The target is a zinc-finger domain-containing protein from a Pseudonocardiaceae bacterium: MILWQLNDSSRHGYDAPAPIIGDQVRALCGVSLVITREGLTEDAWEGRPPLCVDCATAYVERHAMATQP

The starting binder is a nanobody: QVQLQESGGGLVQAGGSLRLSCAASGSIDGIDVEGWYRQAPGKEREFVAGIISDGKLLYADSVKGRFTISRDNDTVYLQMNSLKPEDTAVYYCAALPFGDSGEFGAQFYWGQGTQVTVSS

Predicted structure:
């Protein structure tokens, strides 16, 4: 599933089963990032940090049939 | 909660133009992308165009240069020019929250769809 991590003030998407603190993952845009607790909290997400455009593009094209409950 | 209502679909000859509208009502808090998907008979739904909350625009390669997405207040428009028979589909307005994937269900909001038919 696609999970989102704050990295360098932008939200980046990556494909993983769960967020594991300390893991290094590759974002949909191709950058490497480390999963941090700070980047996963609701406080860090206050104000809706900007999306990485390349991650957003990959996500919308990959998930045309968005998750339904 | 967001409710979406599409309008502007119809029948048009190849090379023609249509303008779709999507009126949003309710709260758009947490919505990261507003835009359009389409689904042709027997095919999977595909992304067409979107507007990120910071104003940046996204287009599928198949529509770049022909379609233009824009927003005026709480209405999102899709201007479709140089239409081709391959553009025939039901077009869906969508409001997409990204972010807390899976925790509260990043629920996508969909309109009911508007039919666009491009005759050759």
């Amino acid at each position: 599933m696609i999970l989102w991590q704050l990295n360098d003030s932008s939200r980046h998407g990556y494909d993983a089963p769960a967020p594991i603190i300390g893991d290094q993952v590759r974002a949909l845009c191709g950058v490497s990032l480390v999963i941090t607790r700070e980047g996963l909290t609701e406080d860090a997400w206050e104000g809706r940090p900007p999306l990485c455009v390349d991650c957003a593009t990959a996500y919308v094209e990959r998930h045309a049939m968005a998750t339904q409950p | 909660q967001v409710q979406l209502q599409e309008s502007g679909g119809g029948l048009v000859q190849a090379g023609g133009s249509l303008r779709l509208s999507c009126a949003a009502s309710g709260s758009i808090d947490g919505i990261d992308v507003e835009g359009w998907y389409r689904q042709a008979p027997g095919k999977e739904r595909e992304f067409v165009a979107g507007i990120i909350s910071d104003g940046k625009l996204l287009y599928a390669d198949s529509v770049k240069g022909r379609f233009t997405i824009s927003r005026d207040n709480d209405t999102v428009y899709l201007q479709m020019n140089s239409l081709k028979p391959e553009d025939t589909a039901v077009y869906y307005c969508a409001a997409l929250p990204f972010g807390d994937s899976g925790e509260f269900g990043a629920q996508f909001y969909w309109g009911q769809g508007t039919q666009v038919t491009v005759s050759s």

The site centres on a target helix bearing Val53, Ala56, Tyr59, Val60 and Glu61, along with Trp4 and Arg11 on strands and Arg48 and Leu51 in a loop. The binder meets the helix with framework residues Tyr37 and Phe47, Lys56 in the CDR2 loop, and Phe98 and Phe108 in CDR3, while Asp32 in CDR1 forms salt bridges to the arginines. Numbering is sequential along each chain, not by an antibody scheme.

All structures and binding effects here are computed predictions, not measurements. Each variant makes replacements in the running best, initially the starting binder, and these carry forward only where stated.

Problem: Is the variant with Ser101 to Pro, in CDR3, predicted to bind the target more strongly?

Solution: No, it appears comparable, so serine stays. Ser101 only grazes target Leu3 and Trp4, whereas proline rests against target Leu40 and Trp45, and binder Phe104 reaches target Met1. The added packing brings no evident benefit here.

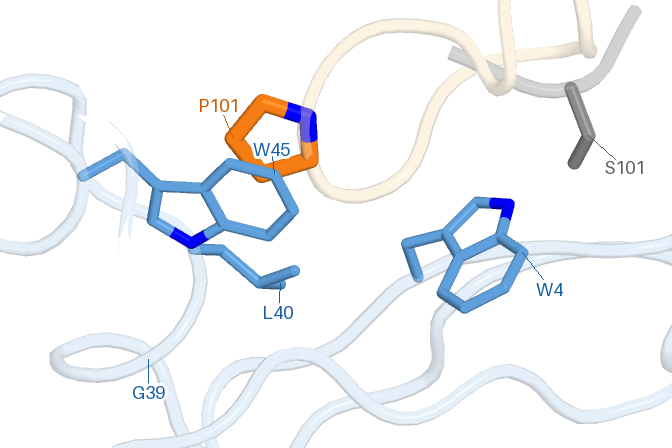
Ser101 to Pro near target Trp4, Leu40 and Trp45, with the old binder laid onto the new pose, the old side chain gray, the new one orange and target residues blue. Only one of the repeated predictions is pictured each time, with dashes for its possible hydrogen bonds; the text follows the consensus of the predictions, so the two can differ.

Problem: Does Leu58 to Met, in CDR2, make this a better binder?

Solution: Yes, it is predicted to, and the variant becomes the running best. Leucine skims target Val53, Thr57 and Val60, while methionine settles against Ala56 and Thr57. Its longer, flexible chain probably reaches the helix more easily. Binder Asp54 also gains target Pro50, though binder Phe98 leaves target Ala56.

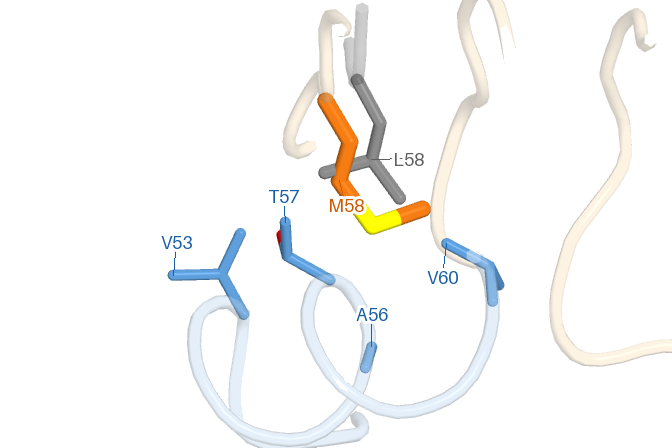
Leu58 to Met beside target Val53, Ala56, Thr57 and Val60.

Problem: Would Leu96 to Phe, in CDR3, leave the nanobody binding any differently from the running best?

Solution: Yes, more weakly, by prediction. Leucine lightly touches target Val60, and with phenylalanine no reliable pose emerges. The rigid ring may be too bulky for this spot.

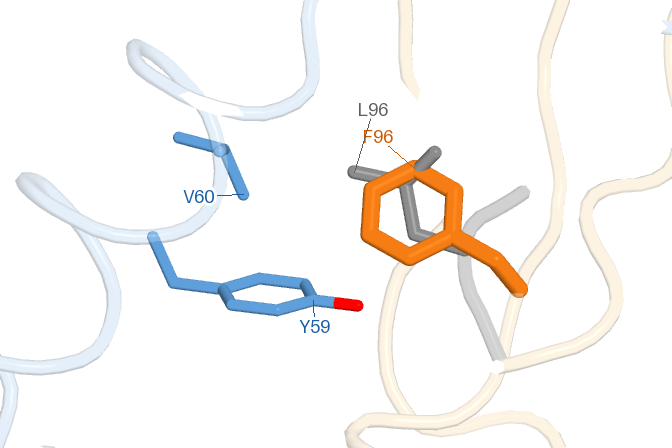
Leu96 to Phe beside target Tyr59 and Val60.

Problem: In which direction do Phe98 to Gln and Glu103 to Met, both in CDR3, push binding?

Solution: Sharply downward, in the prediction. Phe98 lies against target Trp4, Arg11, Trp45 and Leu51, while Glu103 just brushes target Ile2. The variant cannot be placed with confidence. A polar amide plausibly suits this largely nonpolar patch less than an aromatic ring, but the replacements are not tested separately.

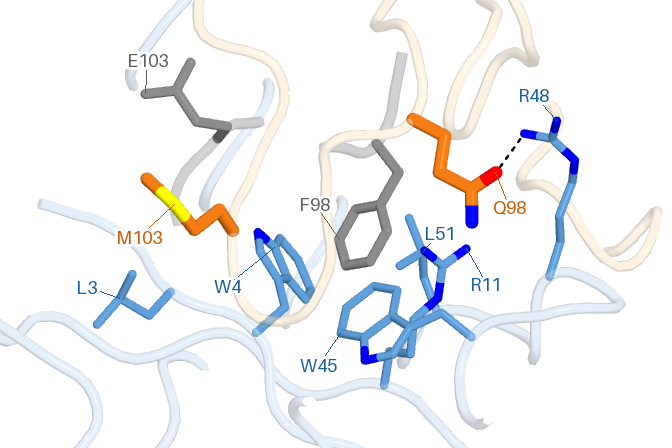
Phe98 to Gln and Glu103 to Met near target Trp4, Arg11, Trp45 and Leu51.

Problem: What does Lys56 to Met, in CDR2, do to affinity for the target?

Solution: It lowers the predicted affinity. Lysine leans on target Val53, and the methionine variant has no dependable pose. Methionine offers a similar nonpolar stem, so the charged tip may matter, although the contacts do not show why.

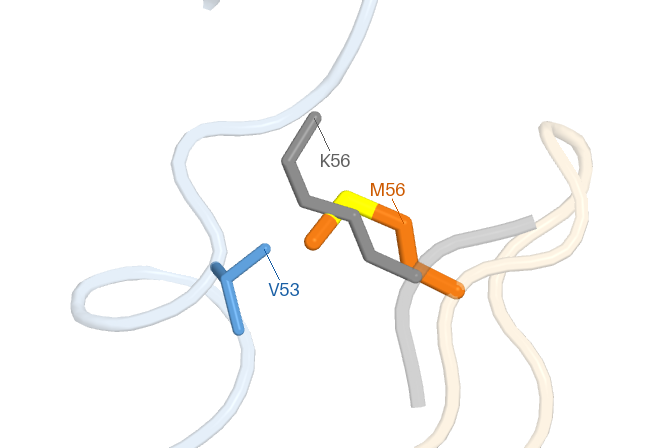
Lys56 to Met beside target Val53.

Problem: Is the variant with Phe104 to Ala, in CDR3, a stronger binder than the running best?

Solution: No, it is modelled as equivalent, and phenylalanine stays. The ring has no stable contact to lose at this stage, and alanine touches target Met1. Other changes may cancel out: binder Phe98 gains target Ala56 and Val60, and binder Ser101 hydrogen-bonds to the target Leu40 backbone, but binder Ile52 and Asp54 leave target Ala56 and Pro50, respectively.

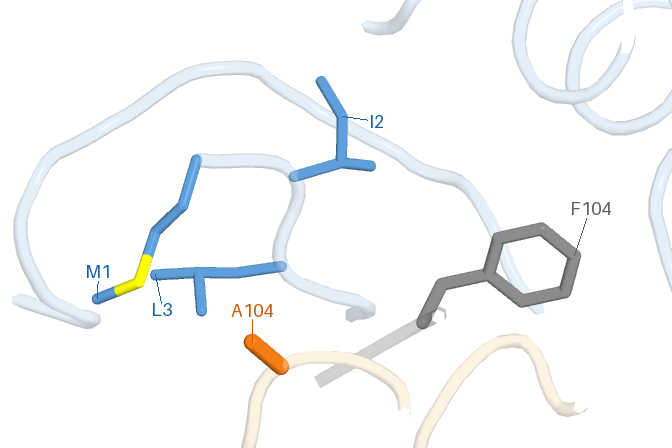
Phe104 to Ala near target Met1, Ile2 and Leu3, with the old binder laid onto the new pose.

Problem: Is the variant with Asp54 to Ser in CDR2 and Phe98 to Met in CDR3 predicted to bind more strongly?

Solution: No, it appears to bind more weakly. Asp54 rests on target Pro50 and Phe98 on the patch around target Trp4 and Trp45. Without them the pose is uncertain, and either replacement could be responsible.

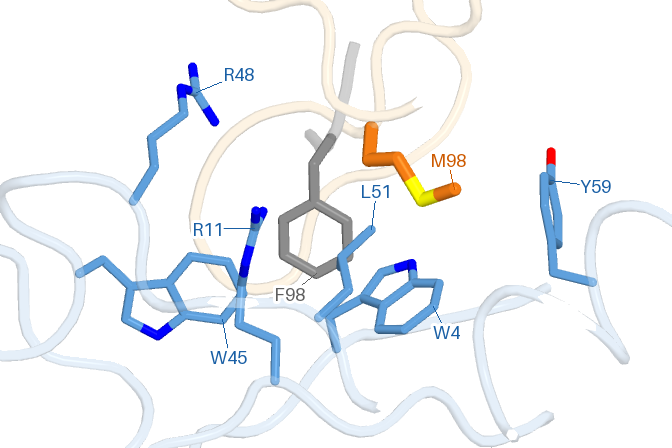
Phe98 to Met among target Trp4, Arg11, Trp45 and Leu51.

Problem: Do Leu96 to Phe and Asp100 to Asn, both in CDR3, make this a better binder?

Solution: No, a worse one is predicted. Phe96 now packs against target Tyr59 and Val60. Asparagine removes a negative charge near target Glu42, touches target Leu3 and Trp4, and hydrogen-bonds with target Trp4, Leu40 and Glu42. However, binder Ile52 loses target Ala56 and binder Asp54 loses target Pro50. The local chemistry looks favorable, so the contacts do not readily explain the decline.

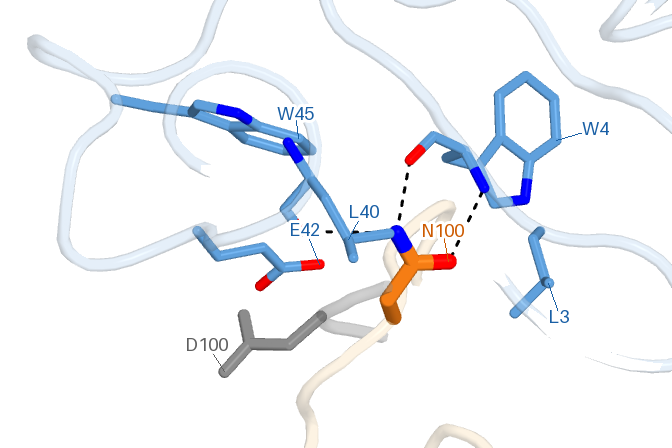
Asp100 to Asn near target Leu3, Trp4, Leu40 and Glu42.

Problem: Would Ile52 to Val, in CDR2, leave the nanobody binding any differently?

Solution: Yes, it is expected to bind more weakly. Isoleucine spans target Leu51, Val53 and Ala56, but valine keeps only Leu51, and binder Asp54 slips off target Pro50. One carbon shorter, valine probably cannot reach the helix.

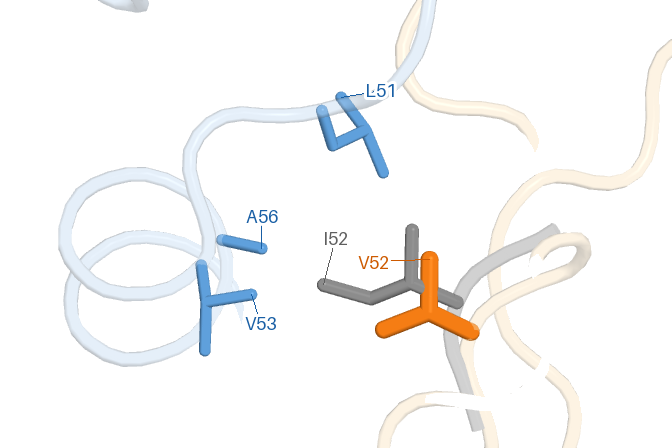
Ile52 to Val beside target Leu51, Val53 and Ala56.

Problem: In which direction does Lys56 to Leu, in CDR2, push binding?

Solution: Downward, as modelled. Lysine's contact with target Val53 gives way to an uncertain pose, as it does with methionine. A hydrophobic neighbor on the target apparently does not guarantee that a hydrophobic replacement helps.

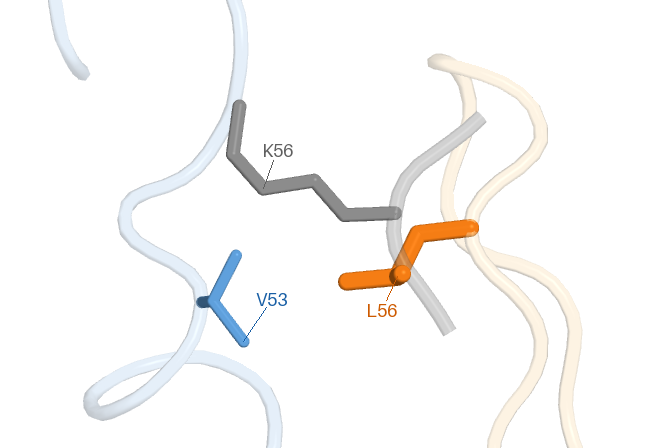
Lys56 to Leu beside target Val53.

Problem: What do Val33 to Asn in CDR1 and Phe104 to His in CDR3 do to affinity?

Solution: They greatly lower the computed affinity. Val33 grazes target Leu51 and Val60, Phe104 has no consistent partner, and the variant finds no convincing pose. Since alanine is tolerated at binder position 104, suspicion falls on the polar asparagine beside a nonpolar surface, though histidine may contribute.

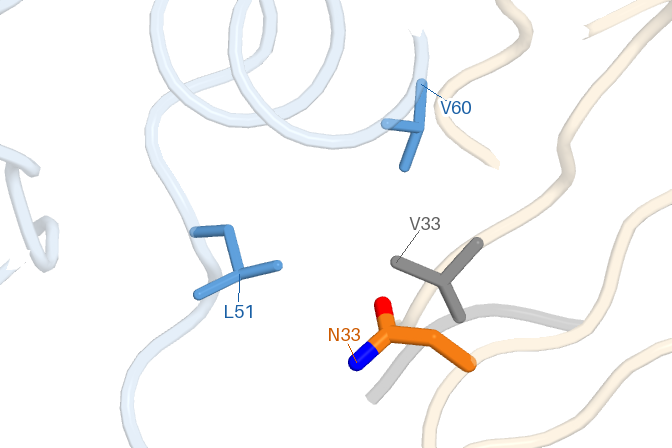
Val33 to Asn near target Leu51 and Val60, with the variant laid onto the earlier design's pose.

Problem: Is the variant with Ile52 to Leu, in CDR2, a stronger binder than the running best?

Solution: Yes, it is predicted to be stronger, and it is carried forward. Leucine keeps target Val53 and Ala56 but releases Leu51. Binder Ser101 gains target Trp45 and a hydrogen bond to the target Leu40 backbone, and binder Glu44 meets target Met65, while binder Gly30 and Asp32 let go of target Arg48. Moving the side chain's branch without reducing its size may let the binder seat better.

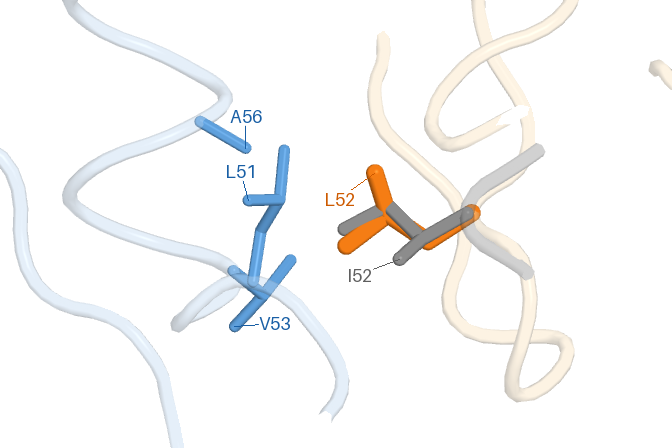
Ile52 to Leu beside target Leu51, Val53 and Ala56.

Problem: Is the variant with Ser101 to Leu and Phe108 to Leu, both in CDR3, predicted to bind more strongly?

Solution: No, it appears comparable and is not kept. Leu101 trades serine's hold on target Leu40 for packing against Trp4, retaining Trp45. Leu108 loses the ring's contacts with target Tyr59 and His63, while binder Asp29 gains a salt bridge to target Arg48. Gains and losses may balance.

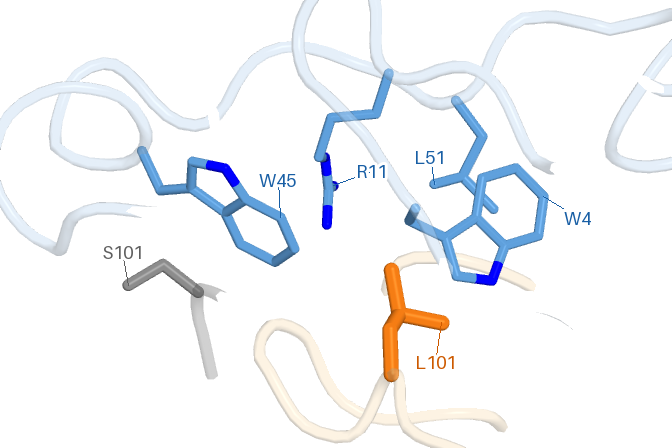
Ser101 to Leu near target Trp4, Arg11, Trp45 and Leu51, with the old binder laid onto the new pose.

Problem: Does Ser101 to Pro make this a better binder, now that it carries Leu52 and Met58?

Solution: Yes, by prediction it does, and this becomes the running best. Proline gives up serine's hydrogen bond but nestles against target Leu40, Thr41, Glu42 and Trp45, and binder Phe104 reaches target Met1. The same replacement is neutral in the starting binder, so its rigid ring may help only once the surrounding interface positions CDR3 suitably.

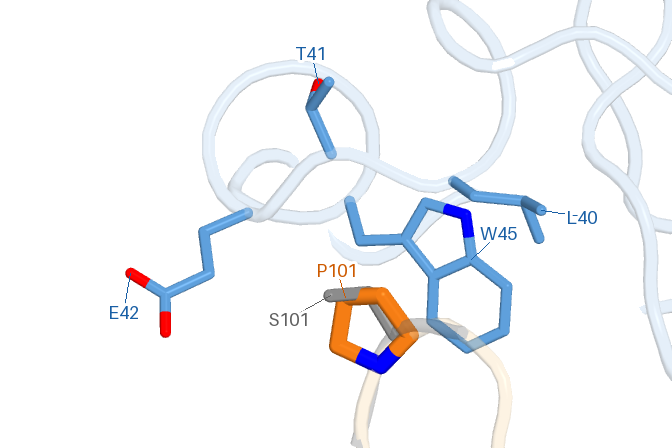
Ser101 to Pro beside target Leu40, Thr41, Glu42 and Trp45.

Problem: Would Leu96 to Ile and Phe108 to Trp, both in CDR3, leave the nanobody binding any differently?

Solution: Yes, more strongly in the model, and both are kept. Leu96 touches target Tyr59, whereas isoleucine has no lasting contact. The larger Trp108 keeps target His63 and exchanges Tyr59 for Thr67. Binder Gly102 gains a backbone-to-backbone hydrogen bond with target Trp4, and binder Phe104 moves from target Met1 to Trp4. Binder Leu52 regains target Leu51, while binder Phe98 leaves target Trp45. CDR3 seems to resettle, and neither replacement can be credited alone.

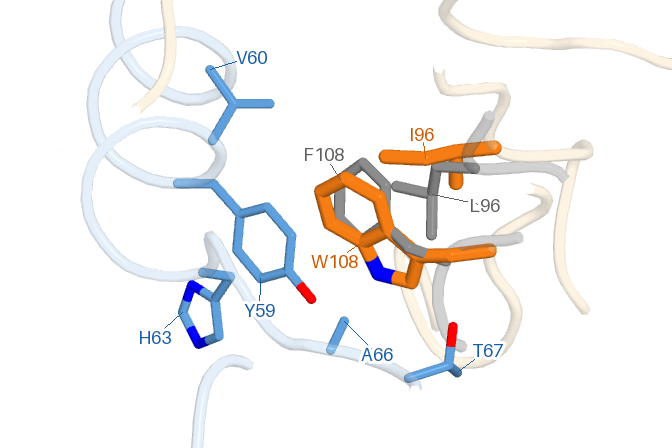
Leu96 to Ile and Phe108 to Trp near target Tyr59, Val60, His63 and Thr67.

Problem: In which direction do Pro101 to Ile and Gly102 to Ser, both in CDR3, push binding?

Solution: Downward, according to the prediction. Binder residue 101 moves from target Thr41, Glu42 and Trp45 to Trp4, Leu51 and Tyr59, and the backbone at binder position 102 bonds to target Tyr59 instead of Trp4. Binder Phe104 loses target Trp4 and Leu51. Proline followed by glycine may support a turn that the new pair holds poorly.

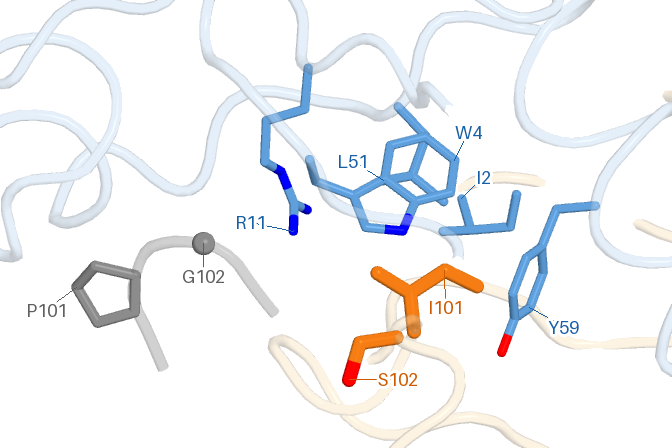
Pro101 to Ile and Gly102 to Ser near target Trp4, Leu51 and Tyr59, with the old binder laid onto the new pose.

Problem: What does Pro101 to Met, in CDR3, do to affinity?

Solution: It lowers the predicted affinity steeply. The pose shifts, and methionine abandons proline's patch for target Trp4, Leu51 and Tyr59. Binder Phe104 again loses target Trp4 and Leu51, and binder Gly102 switches its hydrogen bond from target Trp4 to Tyr59. The flexible hydrophobic chain seems to compete with Phe104 for the same surface.

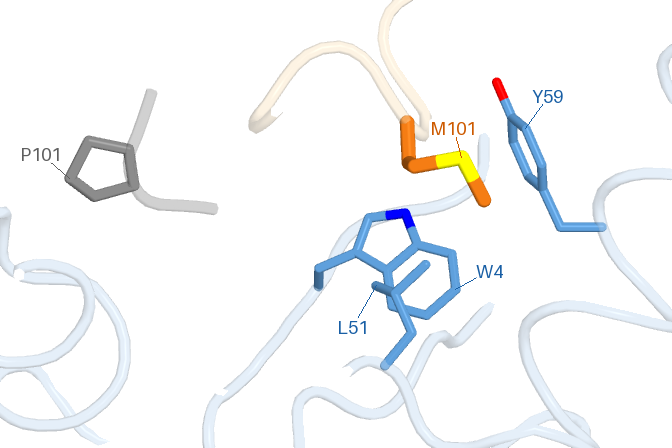
Pro101 to Met near target Trp4, Leu51 and Tyr59, with the old binder laid onto the new pose.

Problem: Is the variant with Asp32 to Thr, in CDR1, a stronger binder than the running best?

Solution: No, it is computed to be far weaker. Aspartate forms a salt bridge with target Arg11, which neutral threonine cannot do, and no trustworthy pose remains. This charge pair probably anchors the binder.

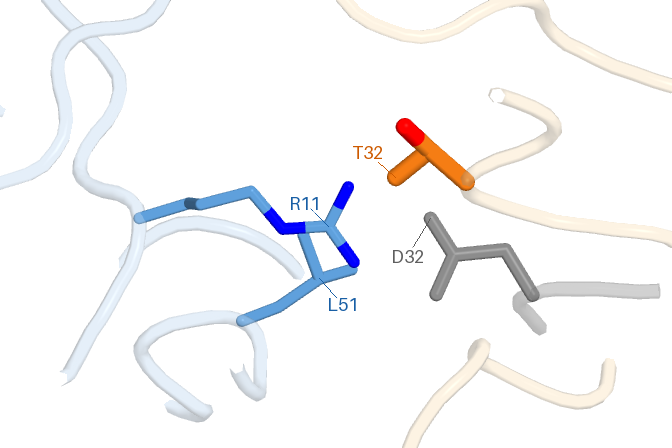
Asp32 to Thr beside target Arg11 and Leu51.

Problem: Is the variant with Phe98 to Ile, in CDR3, predicted to bind more strongly?

Solution: No, it appears to bind more weakly. Phenylalanine now lies against target Arg11 and Arg48, while isoleucine contacts target Trp4, Arg11, Trp45 and Leu51. Binder Gly102 and Phe104 both lose target Trp4, and binder Met58 shifts from target Val60 to Val53. The branched chain seems to gain its packing at its neighbors' expense.

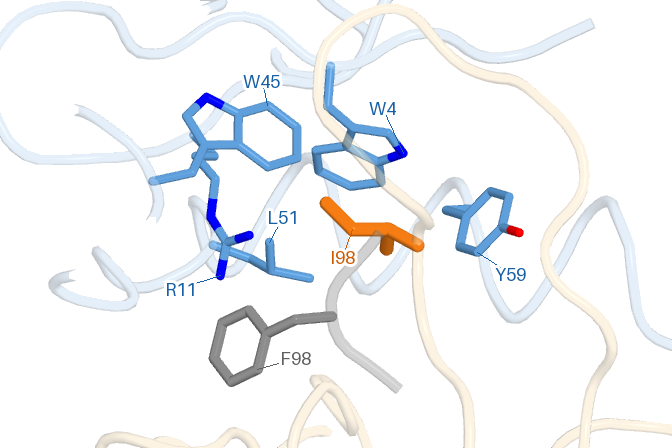
Phe98 to Ile among target Trp4, Arg11, Trp45 and Leu51, with the old binder laid onto the new pose.

The best design overall carries Ile52 to Leu, Leu58 to Met, Leu96 to Ile, Ser101 to Pro and Phe108 to Trp. It has a confidently modelled interface and is predicted to bind far better than the starting nanobody.

Its sequence is: QVQLQESGGGLVQAGGSLRLSCAASGSIDGIDVEGWYRQAPGKEREFVAGILSDGKLMYADSVKGRFTISRDNDTVYLQMNSLKPEDTAVYYCAAIPFGDPGEFGAQWYWGQGTQVTVSS

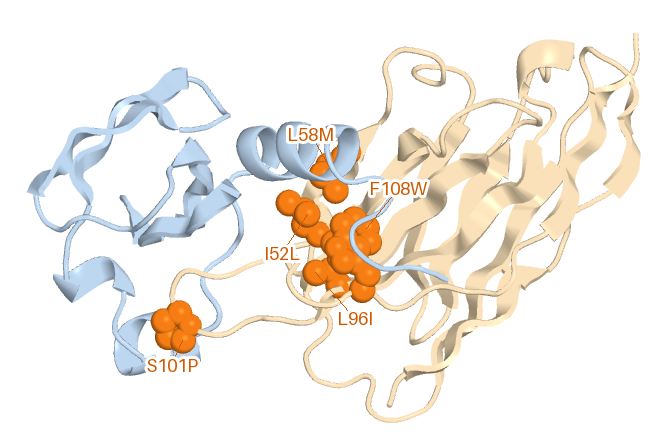
The whole final complex, with the target pale blue, the binder pale orange and side chains that differ from the start as orange spheres.

Against this target, the predictions favor well-fitted nonpolar cover for the helix from Val53 to Glu61. Binder Tyr37, Phe47, Leu52 and Met58 supply it, with Lys56 alongside. They also favor an acidic side chain at binder position 32, facing target Arg11, and an aromatic ring at binder position 98. Binder Pro101 and Gly102 appear to shape CDR3 so that its backbone bonds to target Trp4 and its Phe104, dispensable earlier, lies against target Trp4, Leu51 and Tyr59. Binder Trp108, favored together with Ile96, joins framework Trp110 in covering the target's tail from His63 to Pro69.

In the binder, the predictions argue against neutralizing Asp32, shortening residue 52, making Lys56 hydrophobic, placing phenylalanine at 96, removing the ring at 98, or exchanging an established Pro101 for a larger hydrophobic residue. A polar residue at 33 is also suspect. Extra local contacts are not enough: the favored side chains are those that fit with the rest of the interface.